Nanobody design against a FeoA-like domain

The target was a ferrous iron transporter FeoA-like domain-containing protein from the PVC group.

Target sequence: MSHPDDLHPALSTGRSLMDLKDGEGGIIRANHDRKSAEMGLFPGVRVQMFRNRKHERSLVIGAGEARFLVSRAIAKKVEMEG

Starting nanobody, numbered sequentially rather than by an antibody scheme: QVQLQESGGGLVQPGGSLRLSCSASGSISTIYLMGWYRQALGKQRELVANIADDGKTNYIDSVKGRFTISRDNAKNMVYLQMNSLKPEDTAVYFCNALLLGDGDFVRLDTYWGQGTQVTVSS

The predicted pose of the binder on its target:
Amino acid sequence: MSHPDDLHPALSTGRSLMDLKDGEGGIIRANHDRKSAEMGLFPGVRVQMFRNRKHERSLVIGAGEARFLVSRAIAKKVEMEG
Amino acid sequence: QVQLQESGGGLVQPGGSLRLSCSASGSISTIYLMGWYRQALGKQRELVANIADDGKTNYIDSVKGRFTISRDNAKNMVYLQMNSLKPEDTAVYFCNALLLGDGDFVRLDTYWGQGTQVTVSS
Repeated sequence: MSHPDDLHPALSTGRSLMDLKDGEGGIIRANHDRKSAEMGLFPGVRVQMFRNRKHERSLVIGAGEARFLVSRAIAKKVEMEG
Repeated sequence: QVQLQESGGGLVQPGGSLRLSCSASGSISTIYLMGWYRQALGKQRELVANIADDGKTNYIDSVKGRFTISRDNAKNMVYLQMNSLKPEDTAVYFCNALLLGDGDFVRLDTYWGQGTQVTVSS
């Protein structure tokens, strides 16, 4: 898992969690943020976007019945399949 | 702590309408997102529609154009107007409230109502 500071795939052309629109779902391909990966956002997990407003600092996602507030800084580090 | 109470379910013919209501009580100033989920017999509970504190709505494709979610923040109510009902809409409908947290990554508290049965039968 890469350091949050240095890496990024935010520089790549792939989709991140931040790119899902409200109602859209997807499967996590990789998560370069260690804490959120250890707490449930790891490769293979299916998520759904519940609230993504581009002026807000955070977004809200679901994984199963769990709901998470996720900052945009972390969401950029979560690569989606697809 | 939030308590939710649903009403308005019932038996209706295909093509008919029902209006579900959900009242919220408790620490309601922190409610971020309210919504309706449904669970048909033998299936997992699925989102139907939600509405944020700023009024933005989201619907699953199978109900778009037929169902309308609305929210009255002054009365702490959320409603689901269900038109053009089909047998496939038969399910227990649950109200859900999601409370806003704070931080960079946080698991949010969710609250569920008891459910109200909607049956669409010819």

All structures and binding effects here are model predictions, and experiments might show something different.

1. Leu108Met changed a CDR3 residue that rested against the target's Val60, Arg67, Phe68 and Leu69 and shared a backbone hydrogen bond with Arg67. It was predicted to hinder binding severely relative to the starting design, the initial reference. The mutant could not be placed reliably on the target. Branched leucine may have suited this site better than flexible methionine.

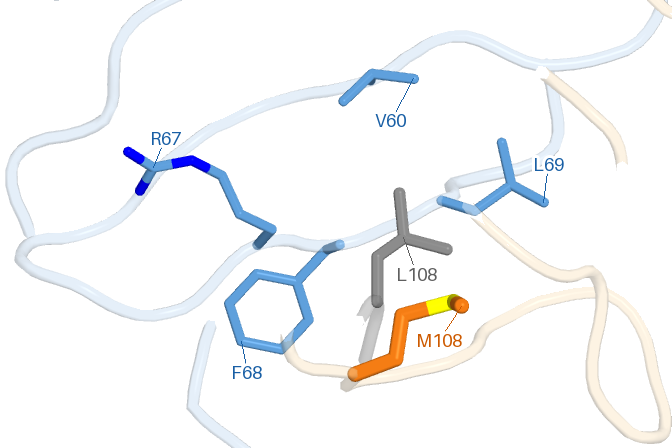
Leu108Met beside the target's Val60, Arg67, Phe68 and Leu69, with the old side chain gray, the new one orange and target residues blue. Dashes in these pictures mark polar contacts in a single prediction; some don't hold up in repeat predictions, and the text doesn't count them.

2. Phe105Ile replaced the CDR3 ring nestled among the target's Ser36, Met39, Leu41, Phe68 and Val70. This variant was modelled as binding far less tightly than the reference. No dependable binding arrangement emerged. Isoleucine, though hydrophobic, was probably too small and differently shaped to fill this mostly nonpolar pocket between helix and strand.

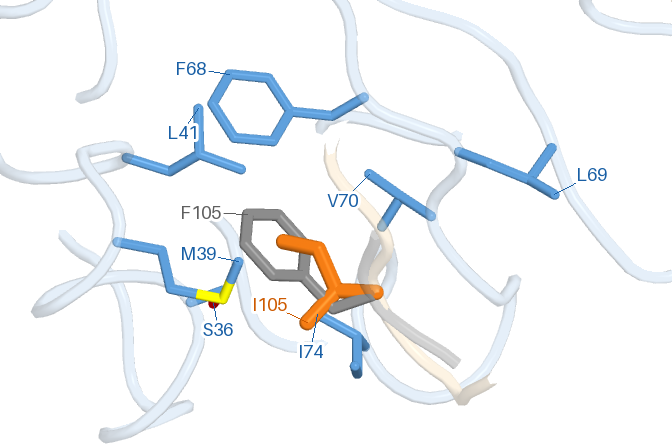
Phe105Ile with the target's Ser36, Met39, Leu41, Phe68 and Val70.

3. Asn58Tyr altered a CDR2 residue that only grazed the target's Asp22. Predicted affinity improved, and the mutant became the reference. Tyrosine lay against the target's Asp22 and Gly23, while the binder's Leu33 gained contact with target Phe50. The ring likely covered surface that asparagine could not reach, helped by glycine's lack of a side chain.

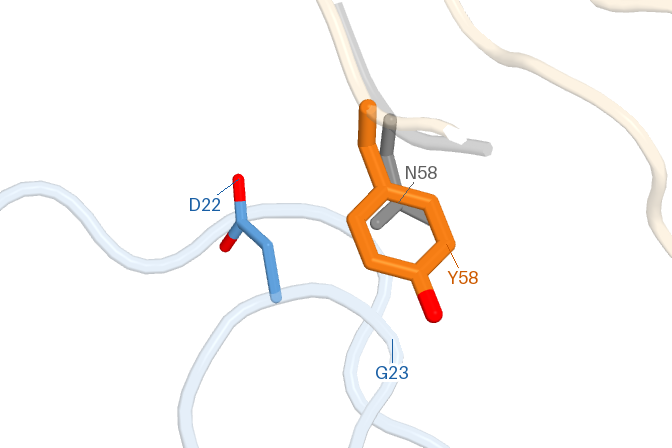
Asn58Tyr with the target's Asp22 and Gly23.

4. Leu108Met was made again, now alongside Tyr58, where leucine still met the target's Val60, Arg67, Phe68 and Leu69. The mutant was expected to grip more loosely than the reference. Methionine kept those partners and the backbone bond, but the binder's Asp54 lost its salt bridge to target Arg51. Touching the same residues apparently did not guarantee an equally good fit.

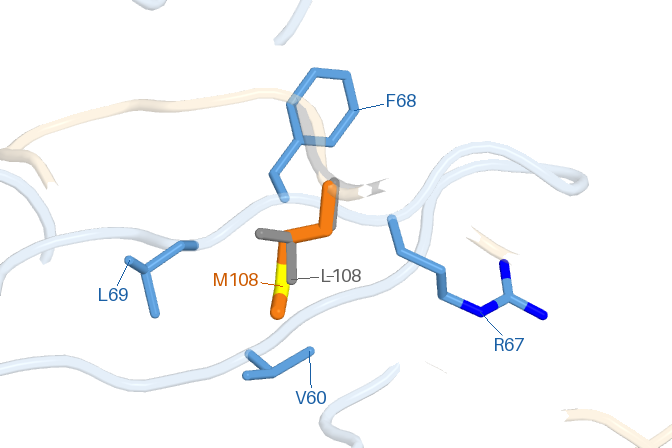
Leu108Met with the target's Val60, Arg67, Phe68 and Leu69.

5. Gly101Leu added a side chain where CDR3 just brushed the target's Leu69. The modelled complex appeared much less stable than the reference. Leucine made only the same faint contact, so the contacts did not explain the drop. The loop may have needed a backbone shape that glycine adopts most easily.

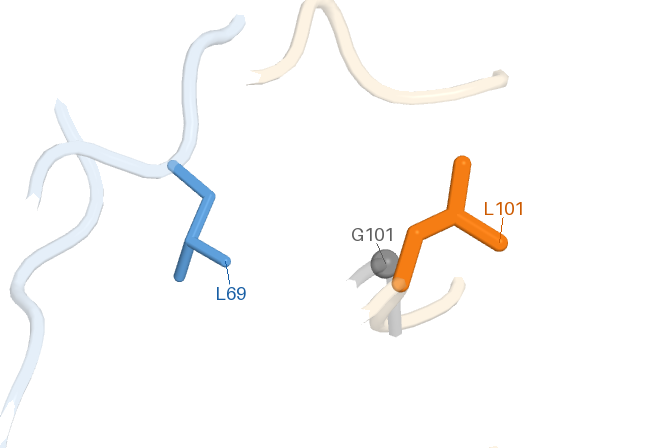
Gly101Leu with the target's Leu69.

6. Thr110Gln lengthened a CDR3 residue that leaned on the target's Arg67. The prediction was a tighter binder, which became the new reference. Glutamine retained that contact and added a hydrogen bond to the backbone of target Glu65. Its longer reach probably brought a hydrogen-bond donor within range.

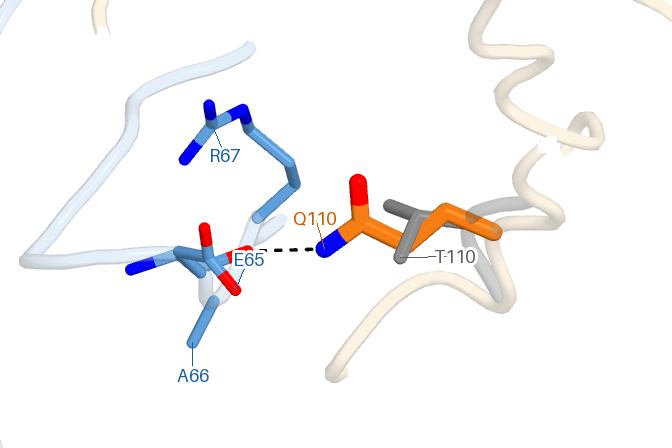
Thr110Gln with the target's Glu65, Ala66 and Arg67.

7. Asp104Gly removed a CDR3 side chain from a residue that formed a salt bridge with the target's Arg57 and both touched Ser71 and bonded to its backbone. Computed binding suffered greatly. Only the backbone hydrogen bond survived. The lost charge pair and packing, perhaps with added loop flexibility, could account for this.

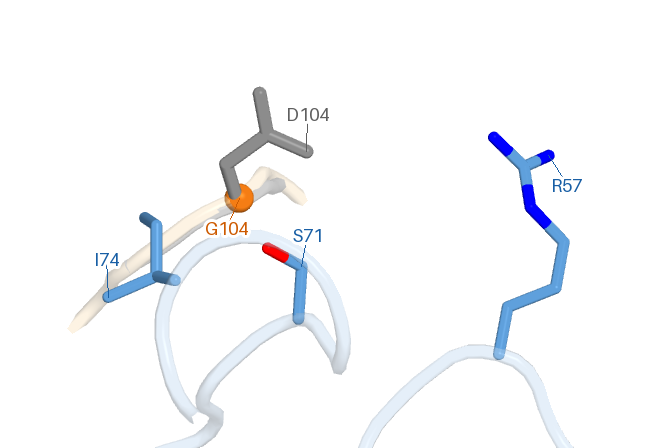
Asp104Gly with the target's Arg57, Ser71 and Ile74.

8. Arg107Pro changed a CDR3 residue lying against the target's Phe68. This variant was predicted to bind about as tightly as the reference and was not kept. Proline touched both Phe68 and Met39 of the target, suggesting that nonpolar contact could serve here without a positive charge.

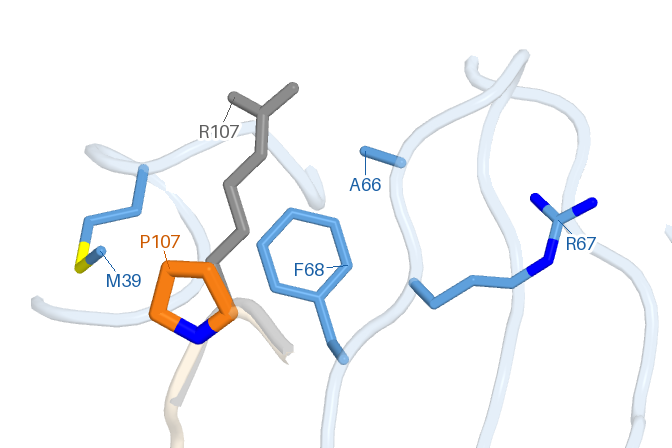
Arg107Pro with the target's Met39 and Phe68.

9. Leu100Lys put a charge on a CDR3 residue that had touched the target's Leu69 in the starting design but had no lasting contact in the reference. Computed affinity rose, and this mutant took over as the reference. Lysine had no lasting contact either, leaving the gain unexplained. It may simply have suited a water-exposed position better.

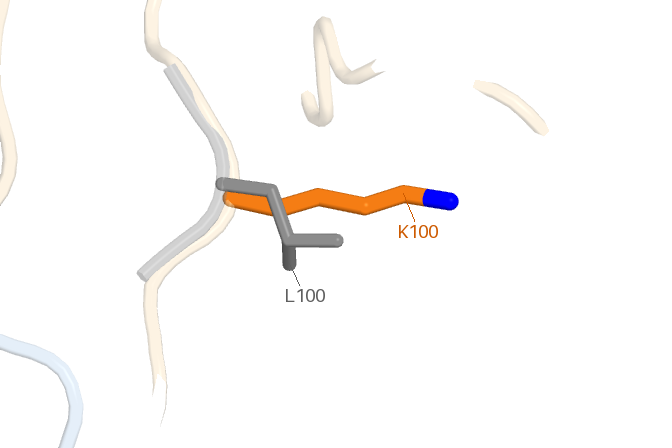
Leu100Lys, with no target residue close enough to be drawn.

10. Asp54Leu replaced a CDR2 carboxylate paired with the target's Arg53. The modelled grip was far looser than that of the reference. Leucine found no consistent partner, and the binder also lost the contacts of Tyr32 with target Arg51 and Leu33 with target Phe50. The salt bridge may have held this whole edge of the interface in place.

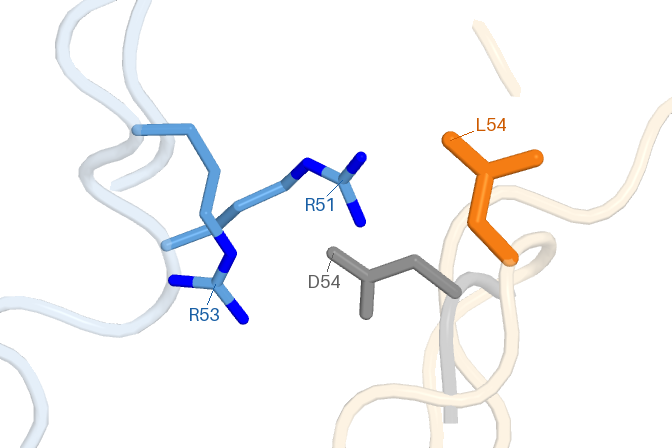
Asp54Leu with the target's Arg51 and Arg53.

11. Asp53Thr changed the neighboring CDR2 residue, which formed a salt bridge with the target's Arg51. The predicted complex appeared less stable than the reference. Threonine hardly reached Arg51, and its neutral hydroxyl was presumably a poor substitute for a negative charge.

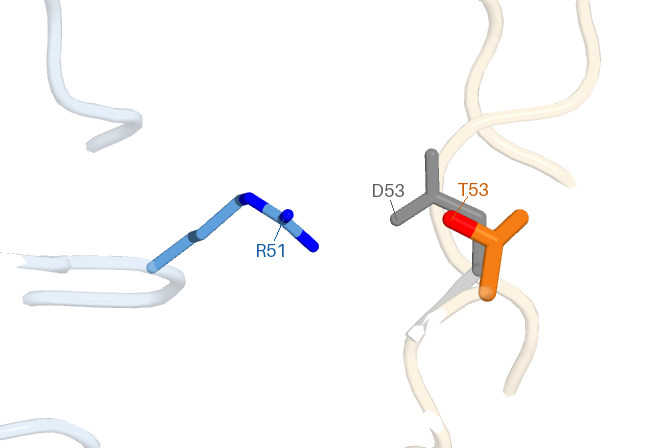
Asp53Thr with the target's Arg51.

12. Leu98Phe enlarged a CDR3 residue resting on the target's Arg67. The model indicated a much looser binder than the reference. Phenylalanine still touched Arg67, and the binder's Trp112 gained contact with target Glu65, so the contacts offered no clear cause. The rigid ring may have crowded its neighbors.

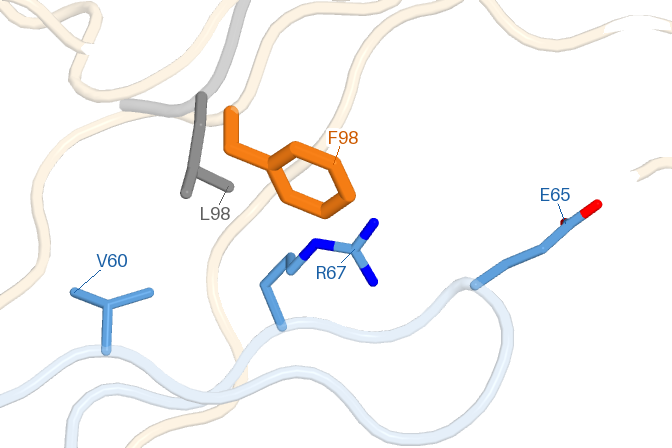
Leu98Phe with the target's Val60, Glu65 and Arg67.

13. Gln110Glu charged the CDR3 residue that lay against the target's Arg67 and bonded to the Glu65 backbone. It was predicted to hinder binding. Glutamate traded these contacts for a salt bridge with Arg67, and the binder's Arg107 gained contact with target Ala66. In the framework, Arg45 lost its salt bridge to target Glu65 and Leu47 its contact with target Phe50. Glutamate likely suffered because it could not donate the hydrogen bond and brought negative charge near Glu65.

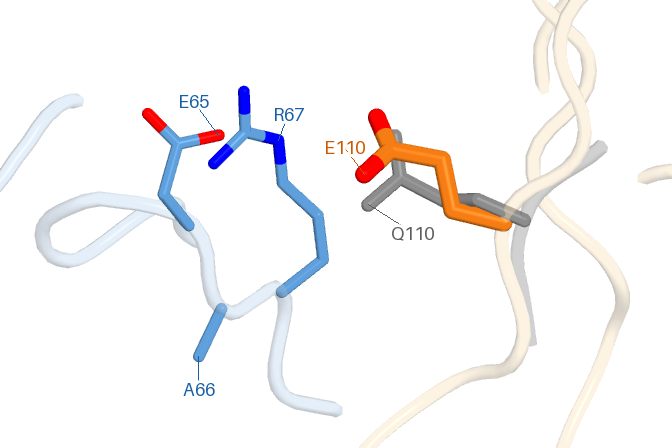
Gln110Glu with the target's Glu65, Ala66 and Arg67.

14. Leu108Tyr placed a ring where the CDR3 leucine met the target's Val60, Arg67, Phe68 and Leu69. This variant was computed to bind far less tightly than the reference. Tyrosine kept the backbone bond to Arg67 but nestled only against Leu69. Together with the methionine mutants, this suggested a site closely matched to leucine's shape.

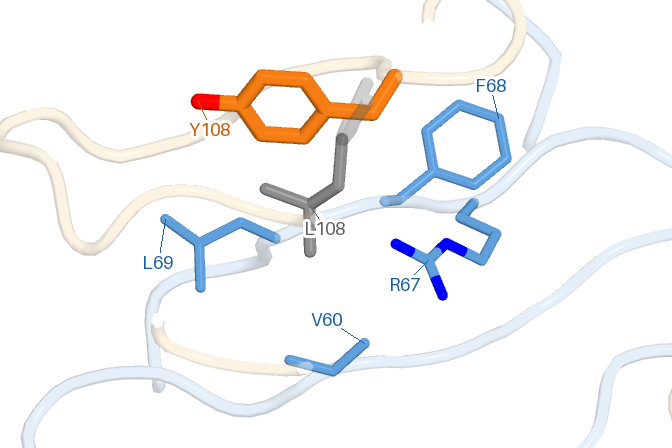
Leu108Tyr with the target's Val60, Arg67, Phe68 and Leu69.

15. Gly101Phe returned to the CDR3 glycine that skimmed the target's Leu69. Predicted affinity was reduced. The ring added no real contact, just as leucine had added none. Since the larger residue cost less, bulk alone was an unlikely explanation, and a preference for glycine's backbone freedom remained plausible.

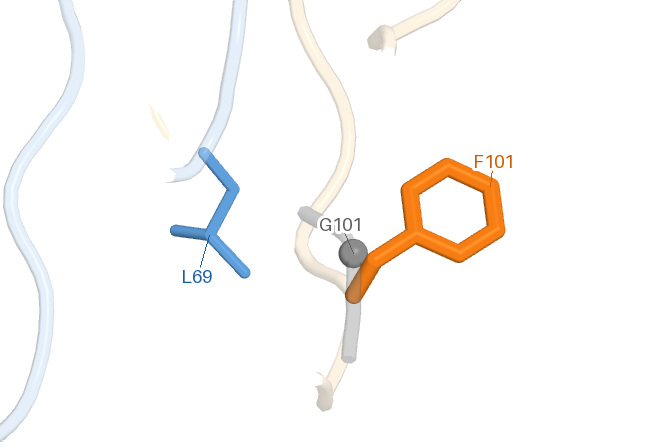
Gly101Phe with the target's Leu69.

16. Gln110His exchanged the CDR3 amide that bonded to the target's Glu65 backbone and lay against Arg67. The mutant was expected to grip about as tightly as the reference, which was retained. Histidine preserved both interactions, although the binder's Arg45 and Leu47 lost the same contacts as with glutamate. That comparison suggested that hydrogen-bond donation, or avoiding negative charge, mattered more than those framework contacts.

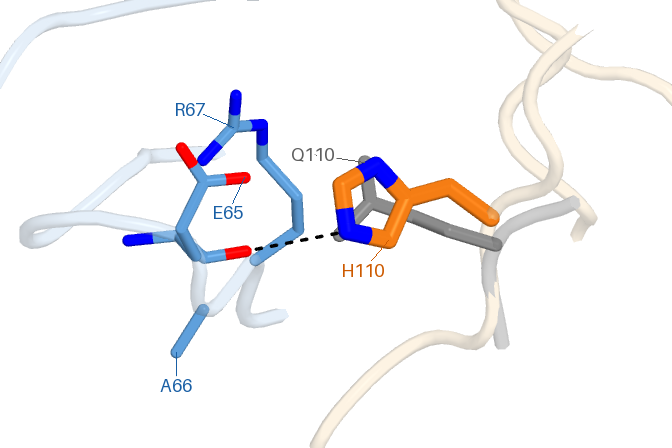
Gln110His with the target's Glu65, Ala66 and Arg67.

The best design carried Asn58Tyr, Thr110Gln and Leu100Lys. It was predicted to bind far better than the starting nanobody, with a confidently modelled interface.

Final sequence: QVQLQESGGGLVQPGGSLRLSCSASGSISTIYLMGWYRQALGKQRELVANIADDGKTYYIDSVKGRFTISRDNAKNMVYLQMNSLKPEDTAVYFCNALLKGDGDFVRLDQYWGQGTQVTVSS

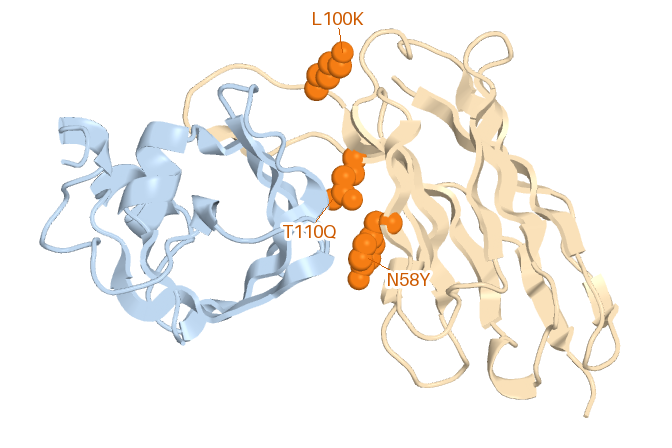
The final complex, with the target pale blue, the binder pale orange and side chains that differ from the start shown as orange spheres.

For this target, the predictions favored a CDR3 running along the strand from Arg67 to Ser71, secured by backbone hydrogen bonds from binder positions 104, 106 and 108. They favored closely fitting hydrophobic side chains on the binder: phenylalanine at 105 in the pocket by target Met39 and Phe68, and leucines at 108 and 98 by target Arg67. Binder aspartates at 53, 54 and 104 complemented the target's Arg51, Arg53 and Arg57, respectively.

At the margins, the predictions favored tyrosine at binder position 58 over target Gly23, a hydrogen-bond donor such as glutamine or histidine at 110, and lysine over leucine at 100, while 107 tolerated proline. They argued against reshaping the hydrophobic anchors, neutralizing the three aspartates, putting a large hydrophobic residue in place of Gly101, or placing a negative charge at 110, even one that gained a salt bridge.